# A helical minibinder against a cyclophilin-like domain

The surface covered by this binder belonged to a cyclophilin-like domain-containing protein, and it was built from strands and their neighbouring loops. The strands supplied tyrosines and a glutamate, while the loops presented a tryptophan, a phenylalanine, a histidine, an arginine and several prolines.

Target sequence: MSFTKFLTPVAALCVAASMACAQETKGDSMIPITVTAGETVLTATLDDTPAGRDFAALMPLELTLRDYHGIEKIADLPRKLDTTGAPRAYEPKTGDITLYAPWGNLAIFYKPFANSPGLVRLGAFDGSLEALMSNPTVRFERAE

Starting 65-residue minibinder: QEKYDILLERMAEDFVRYRREVKKKSKNADSDEEADEAAFEYITALYADQFSYEEKLEVLEEVEQ

A model of the two together, with the target as the first chain:
């Protein structure tokens, strides 16, 4: 009974090879989406990041936005997003689409705001987001 | 100043929400003080590069009222 079974954990060292293949992620462009607010169809572009891709994976997605302090529109998401590799904090700009990672809600900024810990940029609207101010129910779709 | 006040309010909301989650996970937290301490540690870590220690304590005082 002195013999110990040993398990050789086969470490997936392909991570190092994936790091060497990071050049292979060239050309993965931003992810174009549409956001329909009432009669207006807005366009936005998501970042090609784990969080941006994971947000795109929820589409088609309908949300009812509510205002937070006159600077952003927020809504809960149906699940948590993958924030692998995201910085600890982000300083949002007008038009940014973000995730508040601590609670998993979407936050769309229509004014700039302070550097905020836990905030993760997902992408941004391509132009004006005025239609969001009067249309609280919006539909997110991948652009085809 | 307005951004500063809004960010402080978000920190206060984060504290309260995290404290509530701590109490739920513990089933029967030994005391409210343990949940308060856990939430304060969470806020201190999340807002490590924001606000002074005194400003963080101010959040705790507002919640205790």
């Amino acid at each position: 009974m002195s013999f110990t079974k040993f398990l050789t954990p086969v470490a997936a060292l392909c991570v190092a090879a994936s790091m060497a293949c990071a050049q292979e992620t060239k050309g993965d462009s931003m992810i174009p989406i549409t956001v329909t607010a009432g009669e207006t169809v807005l366009t936005a572009t998501l970042d090609d990041t784990p969080a941006g891709r994971d947000f795109a994976a929820l589409m088609p997605l309908e949300l009812t936005l509510r205002d937070y302090h006159g600077i952003e529109k927020i809504a809960d998401l149906p699940r948590k997003l993958d924030t692998t590799g995201a910085p600890r904090a982000y300083e949002p700009k007008t038009g940014d689409i973000t995730l508040y990672a601590p609670w998993g809600n979407l936050a769309i900024f229509y004014k700039p705001f302070a550097n905020s810990p836990g905030l993760v940029r997902l992408g941004a609207f391509d132009g004006s987001l005025e239609a969001l101010m009067s249309n609280p129910t919006v539909r997110f779709e991948r652009a085809e | 100043q307005e951004k500063y006040d809004i960010l402080l309010e978000r920190m206060a909301e984060d504290f309260v929400r995290y404290r509530r989650e701590v109490k739920k996970k513990s089933k029967n937290a030994d005391s409210d003080e343990e949940a308060d301490e856990a939430a304060f540690e969470y806020i201190t870590a999340l807002y490590a590069d924001q606000f002074s220690y005194e400003e963080k304590l101010e959040v705790l005082e507002e919640v205790e009222q």

All structures here were computed, and every gain or loss in binding was a judgement from the modelled interface rather than a measurement.

In the starting design, binder helix 1 laid Lys3, Ile6 and Leu7 against target Phe113, Arg10 and Asp14 against target Tyr100, and Arg17 and Tyr18 against target Trp103. From helix 2 and the following loop, Leu46, Tyr47 and Gln50 covered target Pro117. Mutations always refer to the binder, and each mutant was compared with the baseline, meaning the best design up to that point.

## Around target Trp103, Tyr68 and Arg88

Y42F, in helix 2, was predicted to bind more tightly than the starting design. The tyrosine had only grazed target Pro102, whereas the phenylalanine settled against target Trp103. Removing the hydroxyl leaves a wholly nonpolar ring, which probably sat more comfortably beside the indole. This mutant became the baseline.

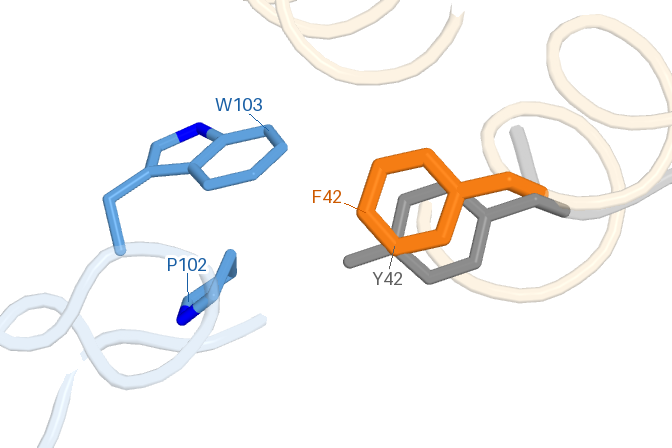
Y42F beside target Pro102 and Trp103, with the old side chain in gray, the new one in orange and target residues in blue. Here and below, any dashes link polar atoms that lie close in one sampled model; the text counts only contacts that most of the models share.

E13D shortened an acidic side chain in helix 1 and left predicted binding about the same. Glu13 had both hydrogen-bonded to target Tyr68 and rested against it, and the aspartate kept only the hydrogen bond. The packing offered by the extra methylene therefore seemed to be worth little. The baseline retained Glu13.

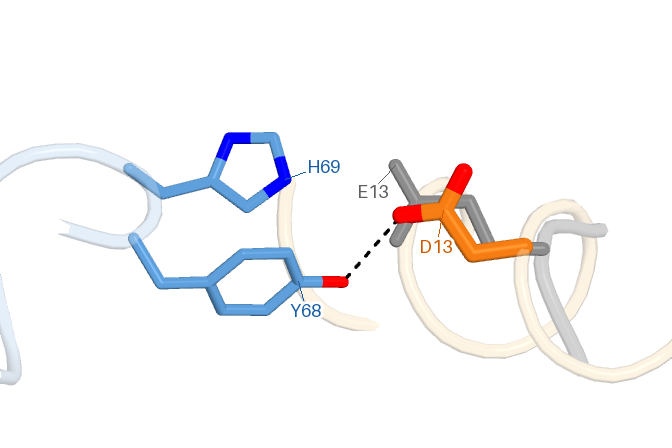
E13D with target Tyr68 and His69.

With A45E, in helix 2, the binder was expected to hold about as tightly as before. Alanine and glutamate each hydrogen-bonded to target Arg88 through the backbone. An acid near an arginine might suggest a salt bridge, but none appeared, which may be why the added charge bought nothing. Ala45 stayed.

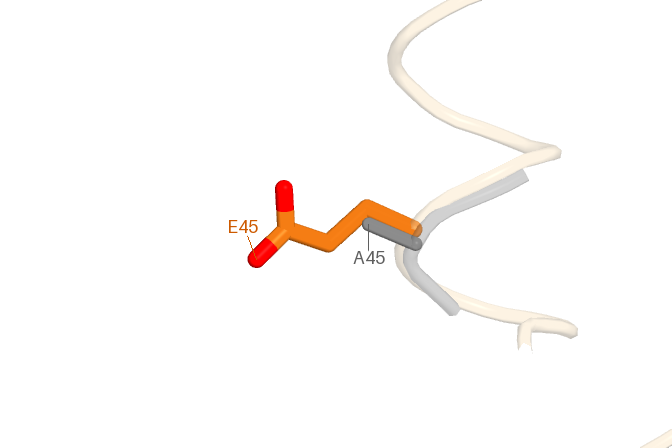
A45E, with no target residue near enough to be drawn.

## Over target Tyr100 and Phe113

The mutant combining R10M, D14T, F42K and D49R was predicted to bind far more weakly. In the baseline, binder Arg10 formed a salt bridge with target Glu72 and leaned on Tyr100, while binder Asp14 hydrogen-bonded to target Tyr100 and Trp103. Binder Phe42 lay against the same tryptophan, and binder Asp49 only brushed target Arg88.

The mutant could not be placed reliably on the target, so its contacts were unknown. Methionine cannot form a salt bridge, threonine lacks the carboxylate, and lysine brings charge to a formerly aromatic site. Any of these could have contributed, and the set was discarded.

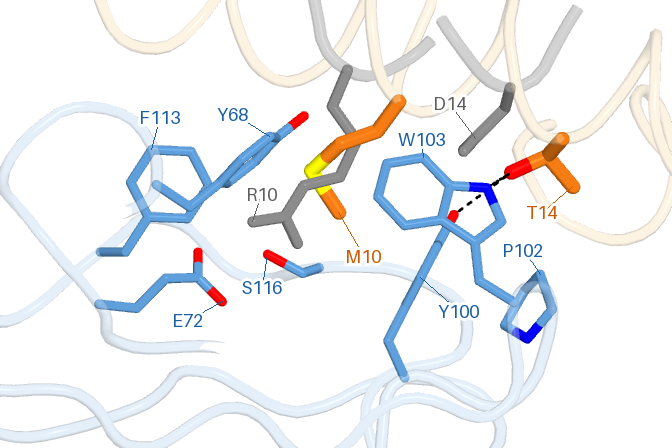
R10M and D14T among target residues including Glu72, Tyr100 and Trp103.

L7V removed a single carbon from helix 1, and predicted binding became far weaker. Valine still touched target Phe113, as leucine had, and the only contact lost was the packing of binder Glu13 against target Tyr68. E13D had shed that packing harmlessly, so the contacts did not explain the size of the drop. Perhaps the shorter, beta-branched valine fitted the ring less well or made the helix less stable. Leu7 was kept.

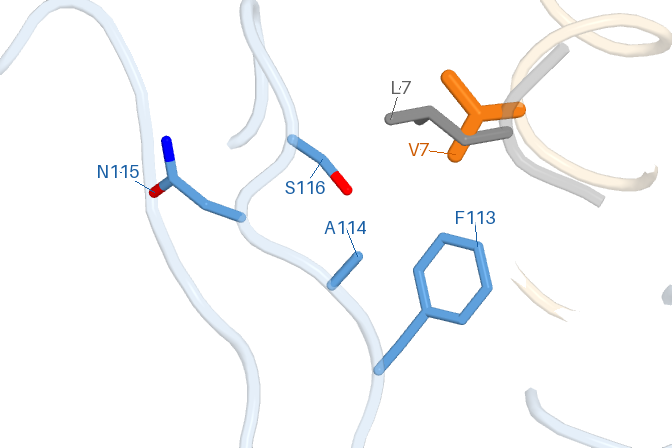
L7V beside the target loop from Phe113 to Ser116.

## Binder positions outside the contact patch

R20K, further along helix 1, made no appreciable difference to predicted binding. Neither arginine nor lysine formed a lasting contact with the target, and the swap preserved the positive charge, so the interface presumably felt little of it. The baseline was unchanged.

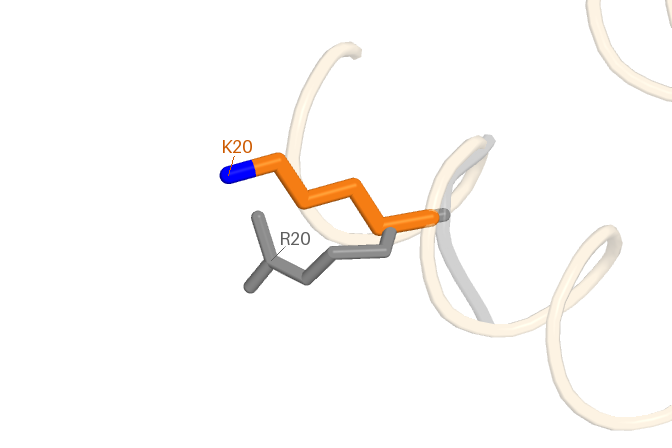
R20K, with no target residue within drawing distance.

For D36N, in helix 2, the modelled affinity also stayed level. This position was out of steady contact with the target as either the acid or the amide, and its charge appeared to matter little. The mutation was not adopted from this mutant.

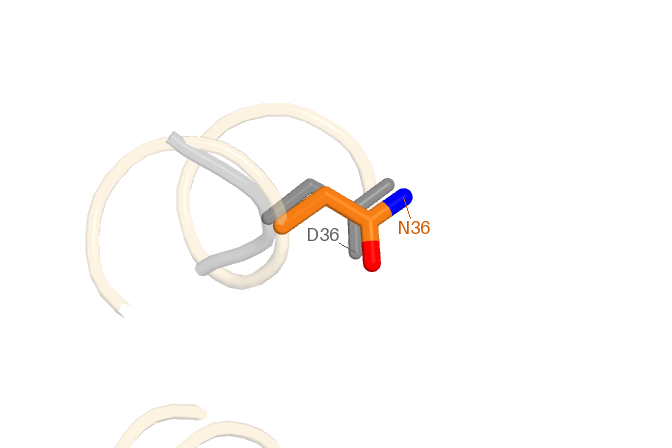
D36N, with no target residue close enough to show.

## The rims at target Tyr68, His69 and Arg88

Together, E13L, D14N, E21Q and L46I gave a binder expected to bind far more weakly. Beforehand, binder Glu13 had hydrogen-bonded to target Tyr68, and binder Asp14 to target Tyr100 and Trp103, while binder Glu21 scarcely reached that tryptophan. Binder Leu46 had nestled against target Pro102 and Pro117, with its backbone bonded to target Arg88.

No dependable bound arrangement emerged for the mutant. Leucine at 13 has no side-chain hydrogen-bonding group, asparagine at 14 trades an acceptor for a donor, and isoleucine at 46 branches closer to the backbone. Their effects could not be separated, and none was carried forward.

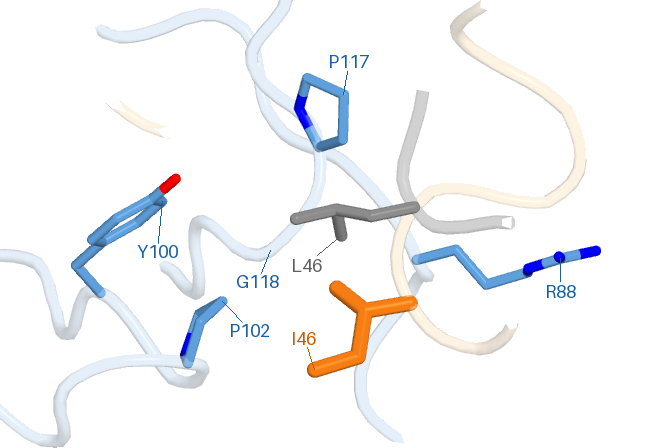
L46I with target Arg88, Tyr100, Pro102, Pro117 and Gly118.

A mutant carrying E9Y, R17K, A45Y and D49Q was predicted to bind more weakly. In helix 1, Tyr9 maintained the contact with target His69, and Lys17 the contact with target Trp103. The visible losses lay at target Arg88. Binder Tyr45 merely skimmed it where alanine had made a backbone hydrogen bond, Gln49 lost the aspartate's faint contact, and the unmutated Leu46 lost its backbone bond too. A bulky ring at 45 may have disturbed an edge that had tolerated glutamate, although that mutation was never tested alone. The baseline stood.

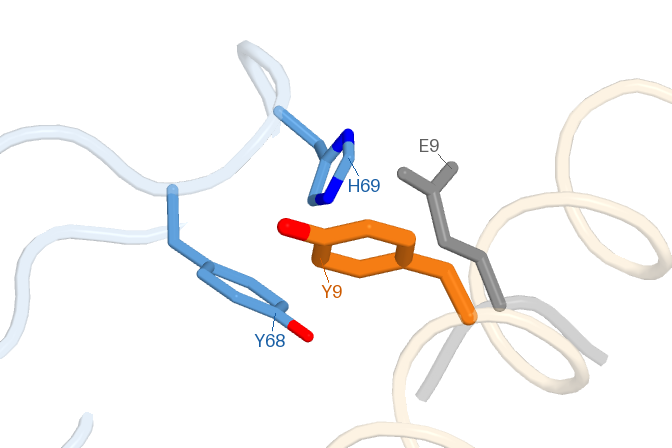
E9Y next to target Tyr68 and His69.

## The binder's outer surface

When A12V, K24E, D30L and D36N were introduced together, the design was predicted to bind more tightly. None of these positions, spread over helix 1, the connecting loop and helix 2, engaged the target consistently before or after. The interface changed elsewhere, with binder Asp14 now pressing against target Trp103 as well as hydrogen-bonding to it.

An indirect effect on the binder's fold or charge distribution was plausible, but the contacts gave no firm explanation. D36N had been neutral alone, and no single mutation could be credited. All four joined Y42F in the new baseline.

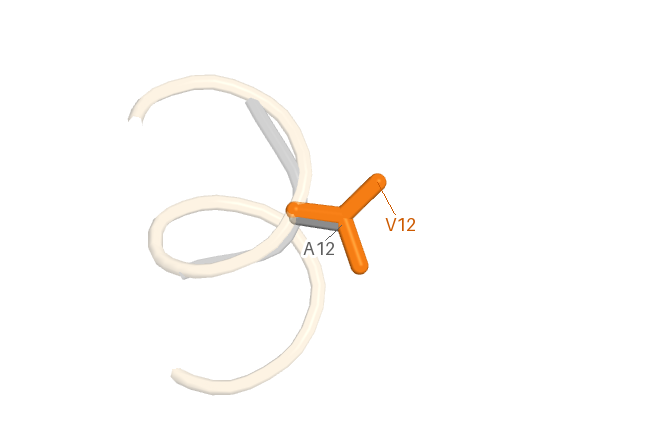
A12V, with no target residue near enough to appear.

## The target loops bearing Phe113, Trp103 and Arg88

Combining K3Y, R17S, Y18Q and F42W weakened predicted binding. Binder Tyr3 kept the lysine's contacts with target Phe113 and Ala114, and it also reached target Pro112 and hydrogen-bonded to its backbone. Binder Trp42 spanned target Pro102 and Trp103. Binder Ser17 and Gln18 still met that tryptophan, although binder Asp14 no longer pressed against it.

The added contacts thus did not amount to a better interface. One reading is that serine and glutamine covered the indole less well than a long arginine and an aromatic tyrosine, but the larger rings at 3 and 42 could also have carried a cost. The mutant was set aside.

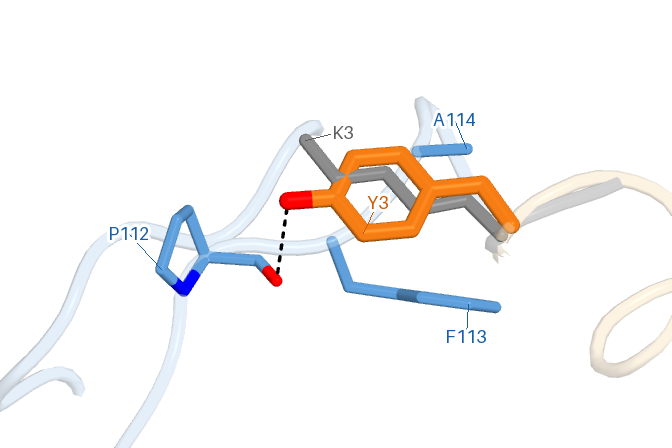
K3Y with target Pro112, Phe113 and Ala114.

A48K, in the loop after helix 2, was predicted to bind about as well as the baseline. Alanine had hardly reached target Arg88, whereas lysine lay along it and brought two positive charges close together, so packing and repulsion may have cancelled. Binder Asp14 again lost its packing against target Trp103, suggesting that this contact alone did not account for the earlier gain. Ala48 remained.

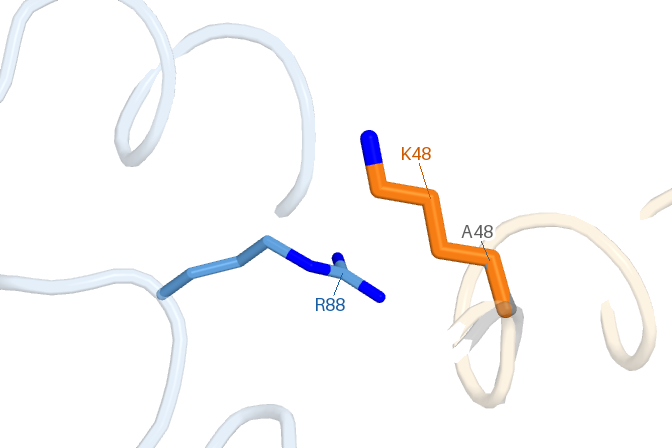
A48K beside target Arg88, with the old binder superimposed on the new pose.

For K3R, R17Y, E21Q and Y47V together, the prediction was much weaker binding. In the baseline, binder Lys3 lay against target Phe113 and Ala114, and binder Arg17 against target Trp103, which binder Glu21 just grazed. Binder Tyr47 both hydrogen-bonded to target Tyr100 and covered Pro117. Valine has neither the hydroxyl nor the reach for that double role, making Y47V a reasonable suspect, but the mutant yielded no trustworthy complex in which to check. These mutations were dropped.

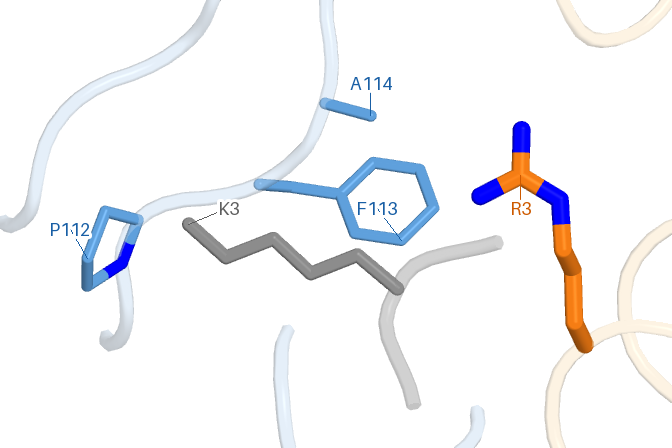
K3R near target Pro112, Phe113 and Ala114, with the mutant overlaid on the earlier design's pose.

## Helix 1 across target Glu72 and His69

The mutant with R10K, Y18S, F42L and Q50G was computed to bind far more weakly. Its position on the target was uncertain, leaving only the old contacts to reason from. Lysine retains the charge of binder Arg10 but lacks the flat guanidinium group, which may have suited pairing with target Glu72 beside Tyr100. Binder Tyr18 and Phe42 both gave up rings that had met target Trp103, and glycine at 50 removed the side chain next to target Pro117. Several parts of the interface probably suffered at once, and the baseline was retained.

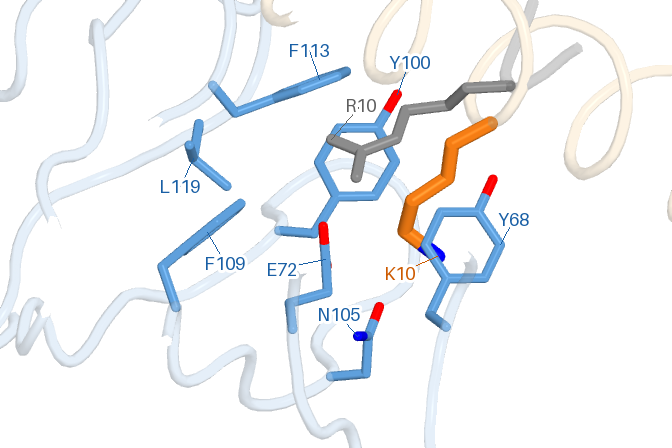
R10K among target residues including Tyr68, Glu72 and Tyr100, with the mutant placed on the earlier design's pose.

R10K, D14G, R17K and A48N, made together, caused a large fall in predicted affinity. Again, no convincing complex was obtained. Glycine could not reproduce the side-chain hydrogen bonds from binder Asp14 to target Tyr100 and Trp103, and it tends to loosen helices. Lysine at 10 may also have altered the salt bridge to target Glu72. The other mutations looked milder, since Lys17 had reached target Trp103 in an earlier mutant and position 48, at the fringe of target Arg88, had accepted lysine. None was kept.

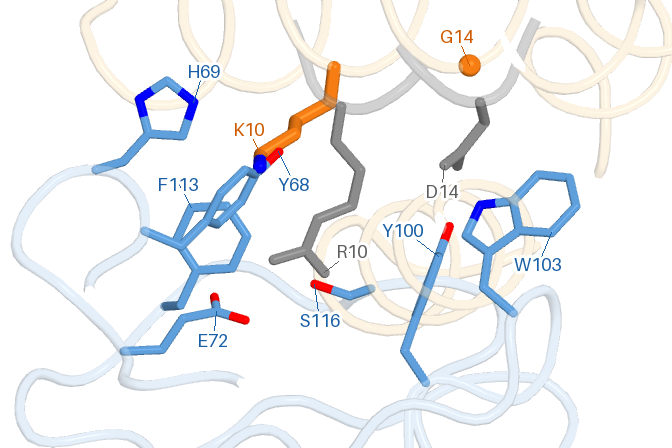
R10K and D14G near target Glu72, Tyr100 and Trp103, with the mutant superimposed on the earlier design's pose.

With I6L, E9R, R17F and A48V, the binder was predicted to bind much more weakly. Binder Ile6 had fitted against target His69, Ile71 and Phe113, and binder Glu9 had hydrogen-bonded to the same histidine. Binder Arg17 had flanked target Trp103, while binder Ala48 made only glancing contact with target Arg88. Altered branching at 6 or charge reversal at 9 could have upset the histidine's surroundings, but without a reliable model of the bound mutant this remained conjecture. The baseline did not change.

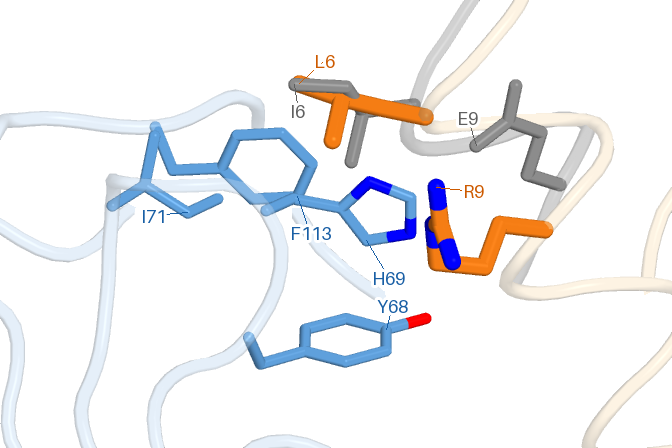
I6L and E9R with target Tyr68, His69, Ile71 and Phe113, the mutant being overlaid on the earlier design's pose.

## The whole interface

The best design carried A12V, K24E, D30L, D36N and Y42F. It was predicted to bind more tightly than the starting design, and its interface was modelled with confidence.

Final sequence: QEKYDILLERMVEDFVRYRREVKEKSKNALSDEEANEAAFEFITALYADQFSYEEKLEVLEEVEQ

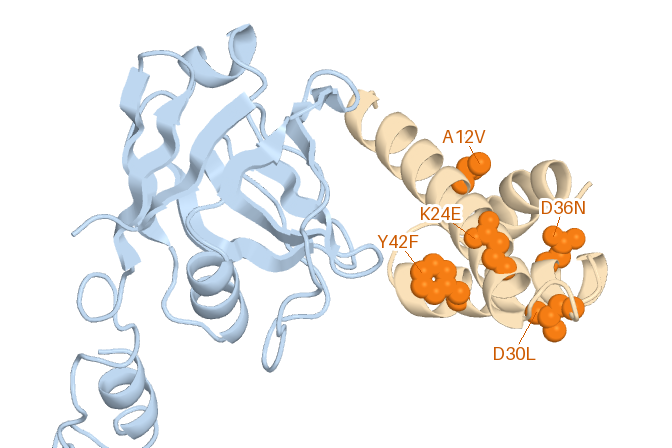
The final complex, with the target in pale blue, the binder in pale orange and side chains that differ from the start as orange spheres.

The predictions favored a binder that covered the target's aromatic loop residues with well-fitted nonpolar side chains. The clearest evidence came from single mutations: leucine was much preferred to valine at 7, against target Phe113, and phenylalanine was preferred to tyrosine at 42, against target Trp103. Binder Lys3 and Ile6 completed the first patch, and binder Arg17 and Tyr18 the second.

Between those patches, the favored design placed an arginine at 10 for target Glu72, an aspartate at 14 for target Tyr100 and Trp103, and a tyrosine at 47 for target Tyr100 and Pro117. Every mutant that altered one of these was predicted to bind far more weakly, although each also carried other mutations. At the rims, either acid served at 13 opposite target Tyr68, glutamate at 9 met target His69, and leucine at 46 covered the target prolines while the binder backbone at 45 and 46 held target Arg88.

The predictions argued against shortening Leu7, stripping the central polar groups, or replacing several interface residues at once. Adding charge at 45 or 48 near target Arg88 brought no expected benefit, whereas positions away from the interface tolerated change and, in one combination, improved predicted binding.